Client: What is the target, and where does the binder sit?

Consultant: It is bacterioferritin, an iron-storage protein, from Planctomycetota. The site is a largely helical surface with a hydrophobic patch bordered by charged side chains. All structures and outcomes here are computational predictions, scored by a model rather than measured.

Client: The target sequence is: MNAASSHTLTESQPIIDQLNEILKHEWTGVQQYSQAAFIVEGLMRELYAPKFQEDADESFGHAKLVGEKIAALGGVPTVLRNEVKQSRDVQELVENALAFESKAVEMYSAAIELAEEHADRSLVIFLEDILAQEQEGVDEYSKLLRQTPAKQGEVETATSRSAAA

The starting design, an 80-residue minibinder, is: MSPARLRRHKKRAAALLRKMIRDLERVLRELGPDPDVEEAIEDAREKLAEAEDEEVDEPIPVDMSAIAAYERAMARLRAR

Predicted structure:
């Protein structure tokens, strides 16, 4: 019988690597959402700056949870981040936010599959709680981008270089 | 989104929509009828009703084309 402790590092390395990719993504979110909250201007600022700041705070909360988990598994939590997507245009900031949250859903889903392959049910539960929050972010940003289809479609469809044109 | 965050979002959205309506109504008073401005007002009123409806449990999107219409109207008003 293997000592079966929570520190079977060789068997845990794939999950540690995936959790570190997630942590890197969450560090990116802290900076990306904070920068978005700082830069958004004009009429839309009072609506979106608070939301971006709240989502920066949420990314930091997730980073804390994932970083502690990596350490508990015997890994070294990363201090790295990926490239931060920036824009001064609120439409692009919201689109970038949707893409960020969608990627997070993919990454947490992949980590859950690894945890299931290792029969680690407590890790699955831990990841599923965070995944649910990431999916809420996708849903929220998706809804914020959905406009009256006729008006939105007319503007987008009439743009030159559109394949439909 | 938590109930508290949603309530704050809806309150901010309502304030924004009220300002848009007031400004666009001023454009109509000072520069005369404009179908695009009238449509933007109607759209804003519909979204304001949603923001004030406690049974609506979703974030209130602010239409980017309505923002563009608003900015064009305000530019016309400033240029007079």
């Amino acid at each position: 019988m293997n000592a079966a402790s929570s520190h079977t590092l060789t068997e845990s390395q794939p999950i540690i690597d995936q959790l570190n990719e997630i942590l890197k993504h969450e560090w990116t979110g802290v900076q990306q959402y904070s920068q978005a909250a700082f830069i958004v201007e004009g009429l839309m600022r009072e609506l979106y700056a608070p939301k971006f700041q709240e989502d920066a705070d949420e990314s930091f909360g997730h980073a804390k949870l994932v970083g502690e988990k990596i350490a508990a598994l015997g890994g070294v939590p990363t201090v790295l981040r990926n490239e931060v997507k920036q824009s001064r245009d609120v439409q692009e900031l919201v689109e970038n936010a949707l893409a960020f949250e969608s990627k997070a859903v993919e990454m947490y889903s992949a980590a859950i599959e690894l945890a299931e392959e290792h029969a680690d049910r407590s890790l699955v539960i831990f990841l599923e709680d965070i995944l649910a929050q990431e999916q809420e972010g996708v849903d929220e940003y998706s809804k914020l981008l959905r406009q009256t289809p006729a008006k939105q479609g007319e503007v987008e469809t009439a743009t030159s270089r559109s394949a439909a044109a | 989104m938590s109930p508290a965050r949603l309530r704050r979002h809806k309150k901010r959205a309502a304030a924004l929509l009220r300002k848009m309506i007031r400004d666009l109504e001023r454009v109509l008073r000072e520069l005369g009828p404009d179908p695009d401005v009238e449509e933007a007002i109607e759209d804003a009123r519909e979204k304001l009703a949603e923001a004030e409806d406690e049974e609506v449990d979703e974030p209130i999107p602010v239409d980017m084309s309505a923002i563009a219409a608003y900015e064009r109207a305000m530019a016309r008003l400033r240029a007079r």

What does p.Met20Gln do? The binder's Met20, in helix 1, rests against target Leu43.

Consultant: The design is level with the start by the score, so the start remains the incumbent. Gln20 only grazes Leu43, suggesting that the methionine contact is dispensable.

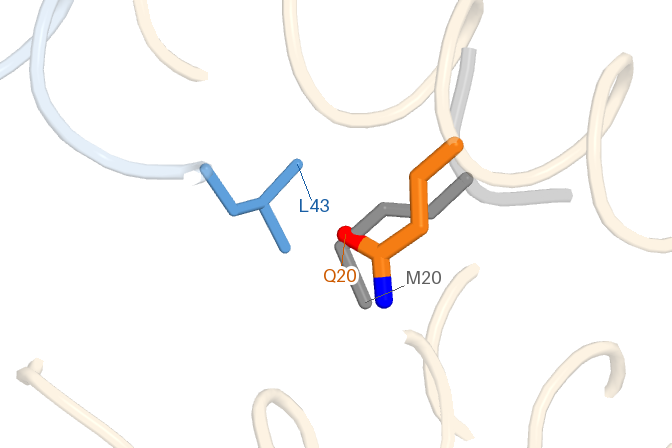
Binder mutation p.Met20Gln beside target Leu43, with the old side chain gray, the new one orange and target residues blue. Dashes in these pictures mark polar contacts in a single prediction; the description keeps to bonds found in a majority of the models.

Client: And p.Met1His with p.Leu16Tyr? Met1 hydrogen-bonds through its backbone to target Glu136 and Glu140, while Leu16 touches target Leu43 and Leu47.

Consultant: The pair is computed to be neutral and is not kept. His1 hydrogen-bonds to target Glu58 and Glu136, and Tyr16 adds target Met44, but binder Ile67 loses Leu43. Gains and losses may cancel.

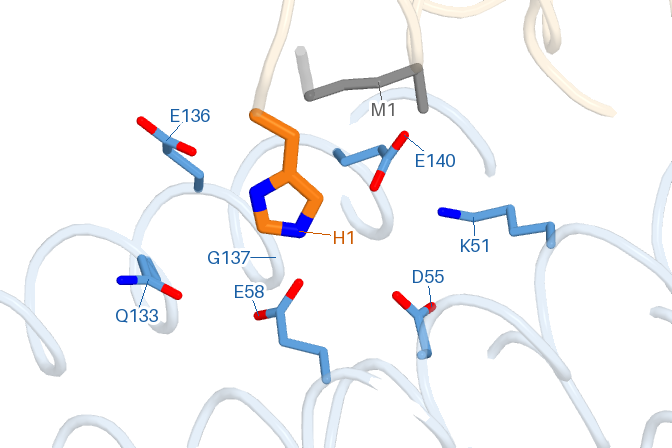
Mutation p.Met1His near target Glu58, Gln133, Glu136 and Glu140.

Client: What about p.Lys47Arg? This helix 2 lysine just brushes target Thr148.

Consultant: It is predicted to bind better and becomes the incumbent. Binder Arg47 hydrogen-bonds to Thr148, and binder Asp63 bonds to that residue's backbone. Arginine's longer reach and extra donors probably help secure this target loop.

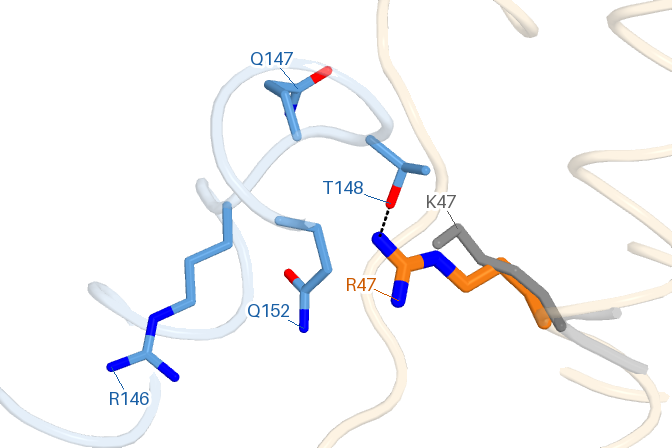
Mutation p.Lys47Arg beside target Arg146, Gln147 and Thr148.

Client: How does p.Met64Glu fare? Met64, in helix 3, lies against target Gln91 and makes a backbone hydrogen bond to target Gln147.

Consultant: That mutation is computed to be strongly unfavorable. The binder cannot be placed reliably, so its new contacts are unknown. Burying a charge near the target's hydrophobic side chains is a plausible cost.

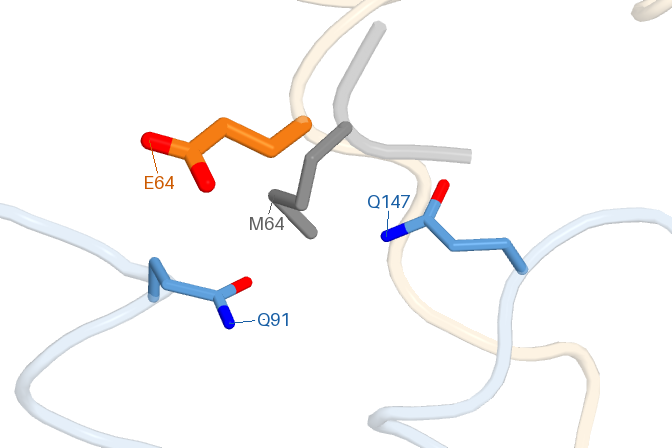
Mutation p.Met64Glu with target Gln91 and Gln147.

Client: Suppose p.Met20Glu and p.Met64Phe come together, replacing the methionines that meet target Leu43 and Gln91.

Consultant: By the score, this design is inferior. Glu20 still touches Leu43, and Phe64 meets target Val90, Gln91 and Leu145, but the binder moves and its Arg47 loses the bond to Thr148. Either mutation could be responsible.

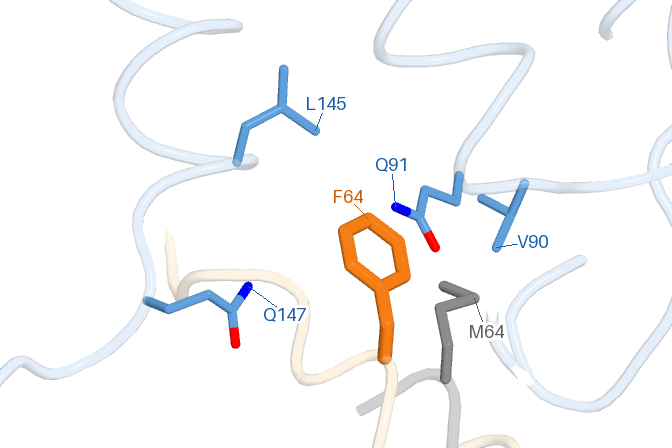
Mutation p.Met64Phe among target Val90, Gln91, Leu145 and Gln147.

Client: And p.Ala13Ile with p.Met64Tyr? Ala13 scarcely reaches target Leu47, and Met64 has its Gln91 and Gln147 contacts.

Consultant: Together they are predicted to bind worse. Ile13 leans on Leu47, while Tyr64 touches target Met44 and hydrogen-bonds to target Tyr48. The binder repositions, and its Met1 loses the backbone bonds to Glu136 and Glu140. Added bulk at either position may force the move.

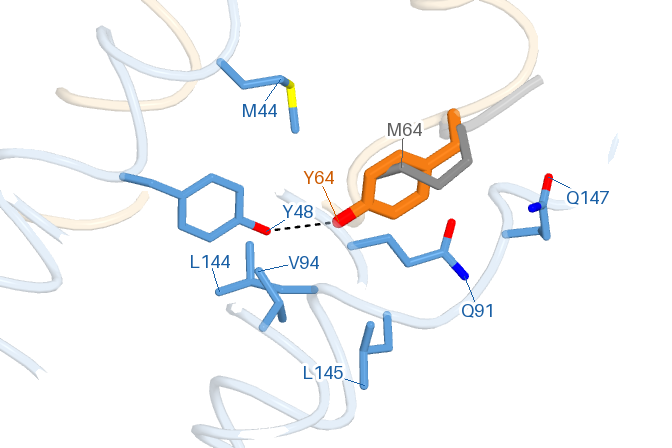
Mutation p.Met64Tyr near target Met44, Tyr48 and Gln91.

Client: What if p.Met64Asn alone replaces that methionine beside target Gln91?

Consultant: The mutation is computed to be unfavorable, so the p.Lys47Arg design stays the incumbent. Asn64 hydrogen-bonds to Gln91, yet binder Arg47 and Asp63 both release Thr148. A short polar side chain probably fills this space less well than methionine.

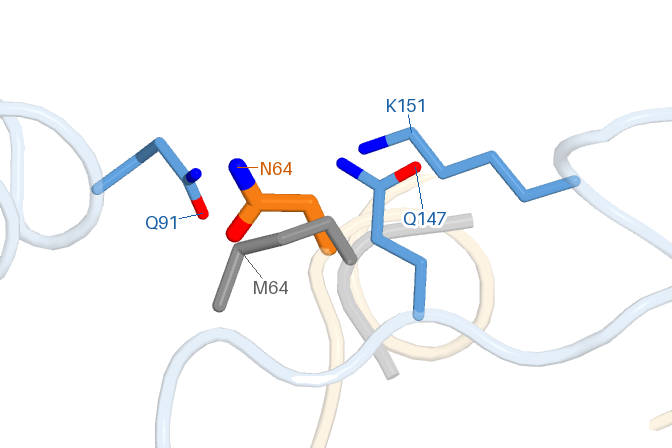
Mutation p.Met64Asn with target Gln91, Gln147 and Lys151.

Client: What does p.His9Phe do? His9, in helix 1, contacts target Leu47.

Consultant: This design is superior by the score and takes over as incumbent. Phe9 nestles among target Leu47, Lys51 and Leu144, and binder Arg12 gains hydrogen bonds to the backbone of target Glu46 and Leu47. A nonpolar ring likely suits the leucines and the lysine's hydrocarbon stem.

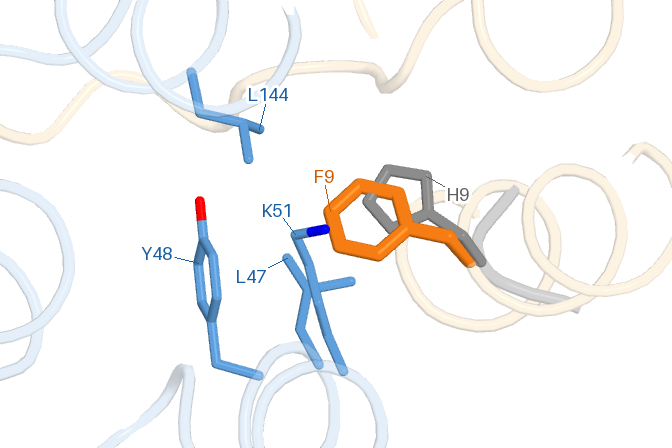
Mutation p.His9Phe among target Leu47, Tyr48, Lys51 and Leu144.

Client: How about p.Val62Thr? Val62, in the loop before helix 3, touches target Met44.

Consultant: It is predicted to bind worse. Thr62 hydrogen-bonds to target Tyr48 and pairs backbone to backbone with target Leu144. However, binder Pro61 leaves Leu144 and binder Met64 leaves Met44, so the new bonds may not repay the lost packing in this setting.

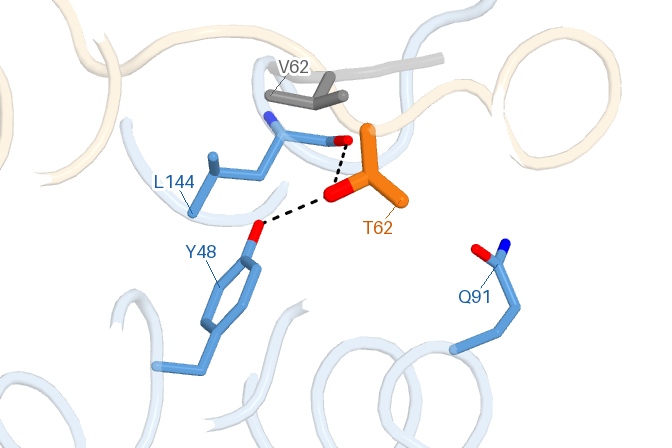
Mutation p.Val62Thr near target Tyr48, Gln91 and Leu144, with the old binder laid onto the new pose.

Client: And p.Ile60Tyr, in the same loop? Ile60 makes only glancing contact with target Leu144.

Consultant: The design is inferior by the score. Tyr60 engages Leu144 no more closely, and the binder settles differently, its Pro59 losing target Glu140 and its Pro61 losing Leu144. The ring may disturb the loop while offering nothing in return.

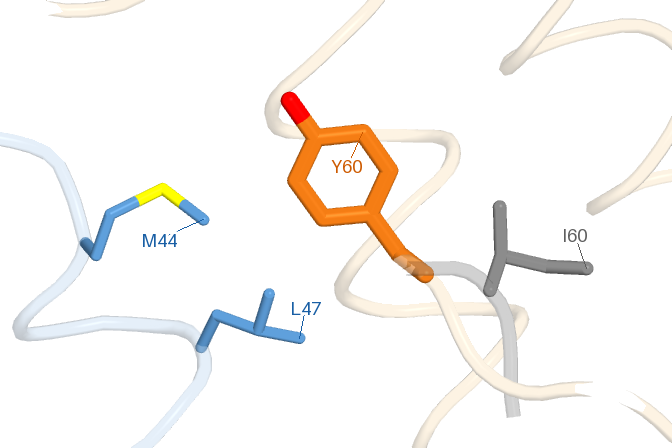
Mutation p.Ile60Tyr with target Met44 and Leu47.

Client: What about p.Phe9Tyr, where the ring touches target Leu47, Lys51 and Leu144?

Consultant: Adding the hydroxyl is computed to be unfavorable, and Phe9 stays. Tyr9 keeps Leu47 and Lys51, but both it and binder Pro61 lose Leu144. Taken with histidine, this suggests the spot prefers a ring without polar groups.

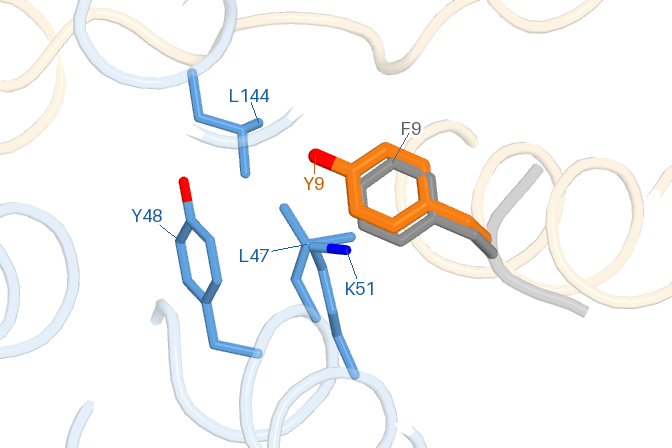
Mutation p.Phe9Tyr among target Leu47, Tyr48, Lys51 and Leu144.

Client: What happens with p.Val62Thr and p.Met64Phe together? In the incumbent, both old residues touch target Met44, and Met64 also meets Gln91.

Consultant: The pair is predicted to bind better, and both mutations enter the incumbent. Thr62 touches Met44 and hydrogen-bonds to target Tyr48, with backbone bonds to target Leu144 and Gln147. Phe64 fits against target Val90, Gln91, Val94 and Leu145. Binder Asp43 gains a salt bridge to target Lys151, though binder Arg12 loses its backbone partners.

Client: How does that square with the earlier designs?

Consultant: Thr62 alone is inferior by the score, as is Phe64 alongside Glu20 in an earlier background. Perhaps the ring supplies the packing that makes threonine's bonds worthwhile, but Phe64 never appears alone, so the credit belongs to the pair.

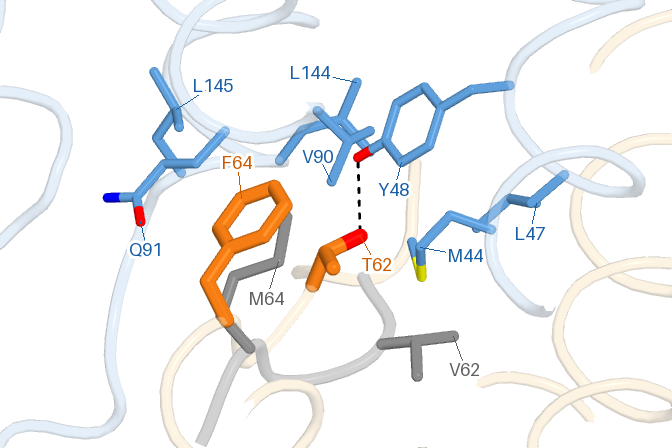
Mutations p.Val62Thr and p.Met64Phe among target Met44, Tyr48, Val90, Gln91, Leu144 and Leu145.

Client: What does p.Glu39Asp do? Glu39, in helix 2, lies against target Lys151.

Consultant: The score is essentially unchanged, and the incumbent stands. The shorter Asp39 has no lasting contact with the target, so this peripheral interaction probably contributes little.

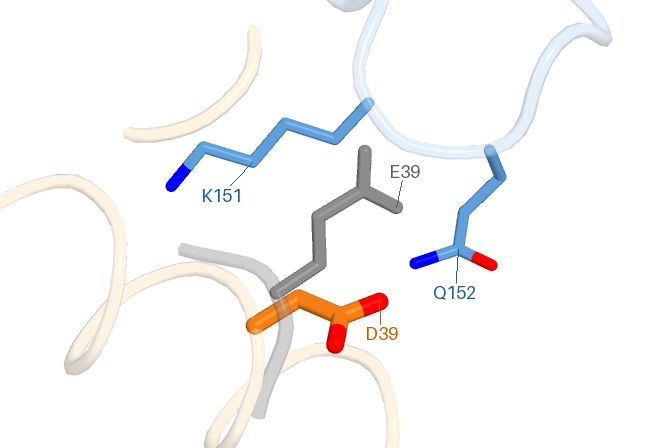
Mutation p.Glu39Asp near target Lys151 and Gln152.

Client: And p.Asp43Tyr, replacing the binder aspartate that forms a salt bridge with target Lys151?

Consultant: It is predicted to bind about equally well and is not adopted. Tyr43 rests on target Thr148 instead. Exposed salt bridges are often worth little, so modest packing may be an even trade.

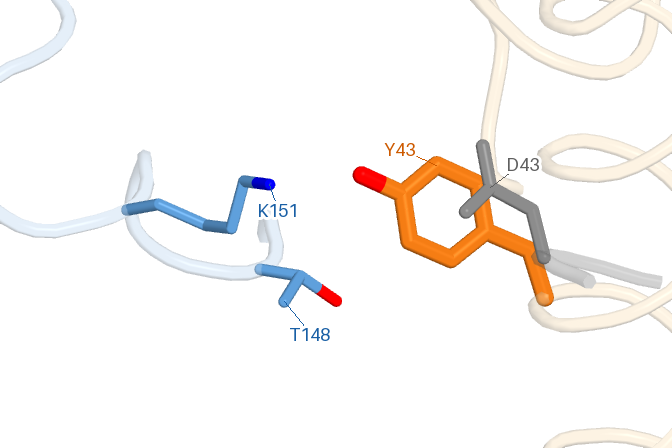
Mutation p.Asp43Tyr beside target Thr148 and Lys151.

Client: How does p.Leu16Val fare? Leu16, in helix 1, touches target Leu43 and Leu47.

Consultant: The mutation is computed to be favorable and joins the incumbent. Val16 contacts target Leu43 and Met44, while binder Arg12 regains contact with Leu47. A compact side chain may let the helix seat more snugly, although bulky Tyr16 is tolerated alongside His1, so size is no simple rule.

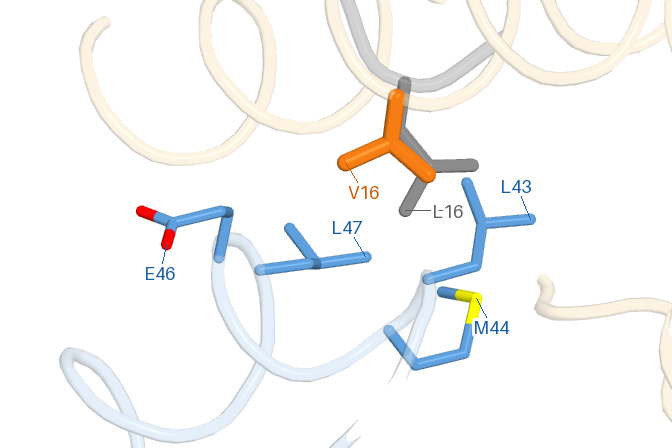
Mutation p.Leu16Val among target Leu43, Met44, Glu46 and Leu47.

Client: What about p.Tyr70His? Tyr70, in helix 3, leans on target Leu43.

Consultant: By the score it is a tie, and Tyr70 stays. His70 keeps the Leu43 contact, suggesting that either ring can cover this edge.

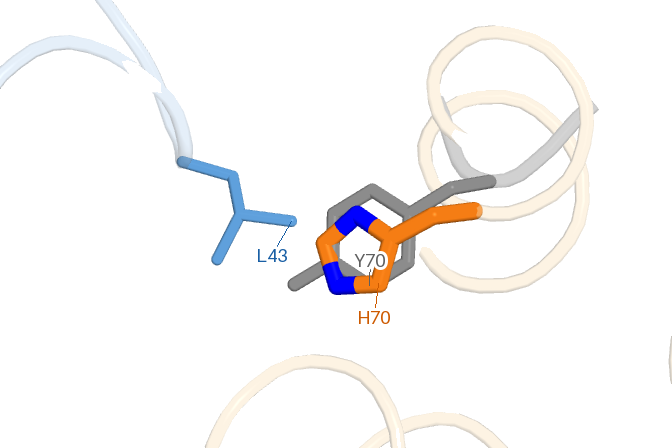
Mutation p.Tyr70His beside target Leu43.

Client: And p.Arg12Leu? Arg12 lies across target Leu47 and Pro50.

Consultant: That is computed to be neutral, leaving the incumbent in place. Leu12 touches the same residues, so arginine's hydrocarbon stem probably matters more here than its charge.

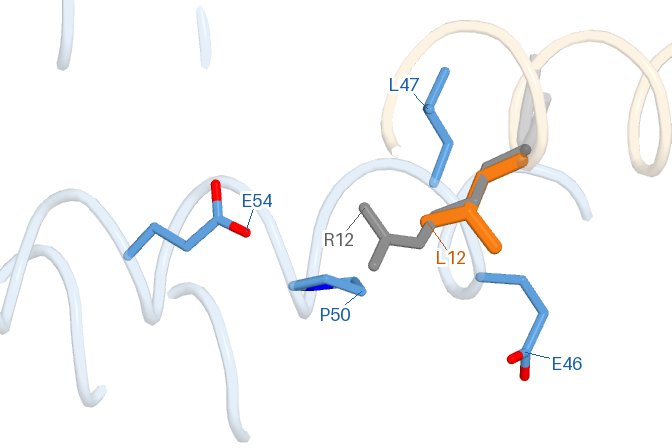
Mutation p.Arg12Leu near target Glu46, Leu47, Pro50 and Glu54.

Client: Which design is best overall?

Consultant: The one carrying p.His9Phe, p.Leu16Val, p.Lys47Arg, p.Val62Thr and p.Met64Phe. It is predicted to bind far better than the start, with a confidently modelled interface. Its sequence is: MSPARLRRFKKRAAAVLRKMIRDLERVLRELGPDPDVEEAIEDARERLAEAEDEEVDEPIPTDFSAIAAYERAMARLRAR

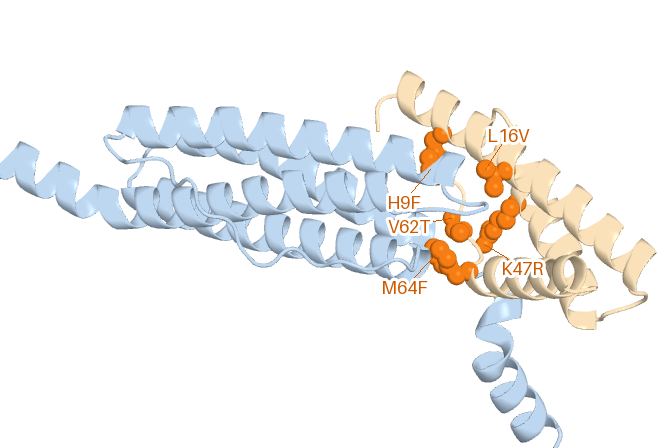
The final complex, with the target pale blue, the binder pale orange and side chains that differ from the start as orange spheres.

Client: So what does this target want from a binder?

Consultant: The predictions favor nonpolar cover for target Leu43, Met44, Leu47 and Leu144, with phenylalanine at binder position 9 and valine at 16. They favor phenylalanine at 64, against target Val90, Val94 and Leu145, paired with threonine at 62 bonding to target Tyr48. Arginine is preferred to lysine at binder position 47, though its Thr148 bond is not evident in the final model.

Around this core, binder Arg5 forms salt bridges with target Glu54, Asp55 and Glu58, and binder Glu58 with target Lys143 and Arg146, although neither position is varied. Binder positions 12, 20, 39, 43 and 70 each accept a replacement with little computed effect.

The predictions argue against polar rings at binder position 9, tyrosine at 60, threonine at 62 without its phenylalanine partner, and asparagine or, above all, glutamate at 64.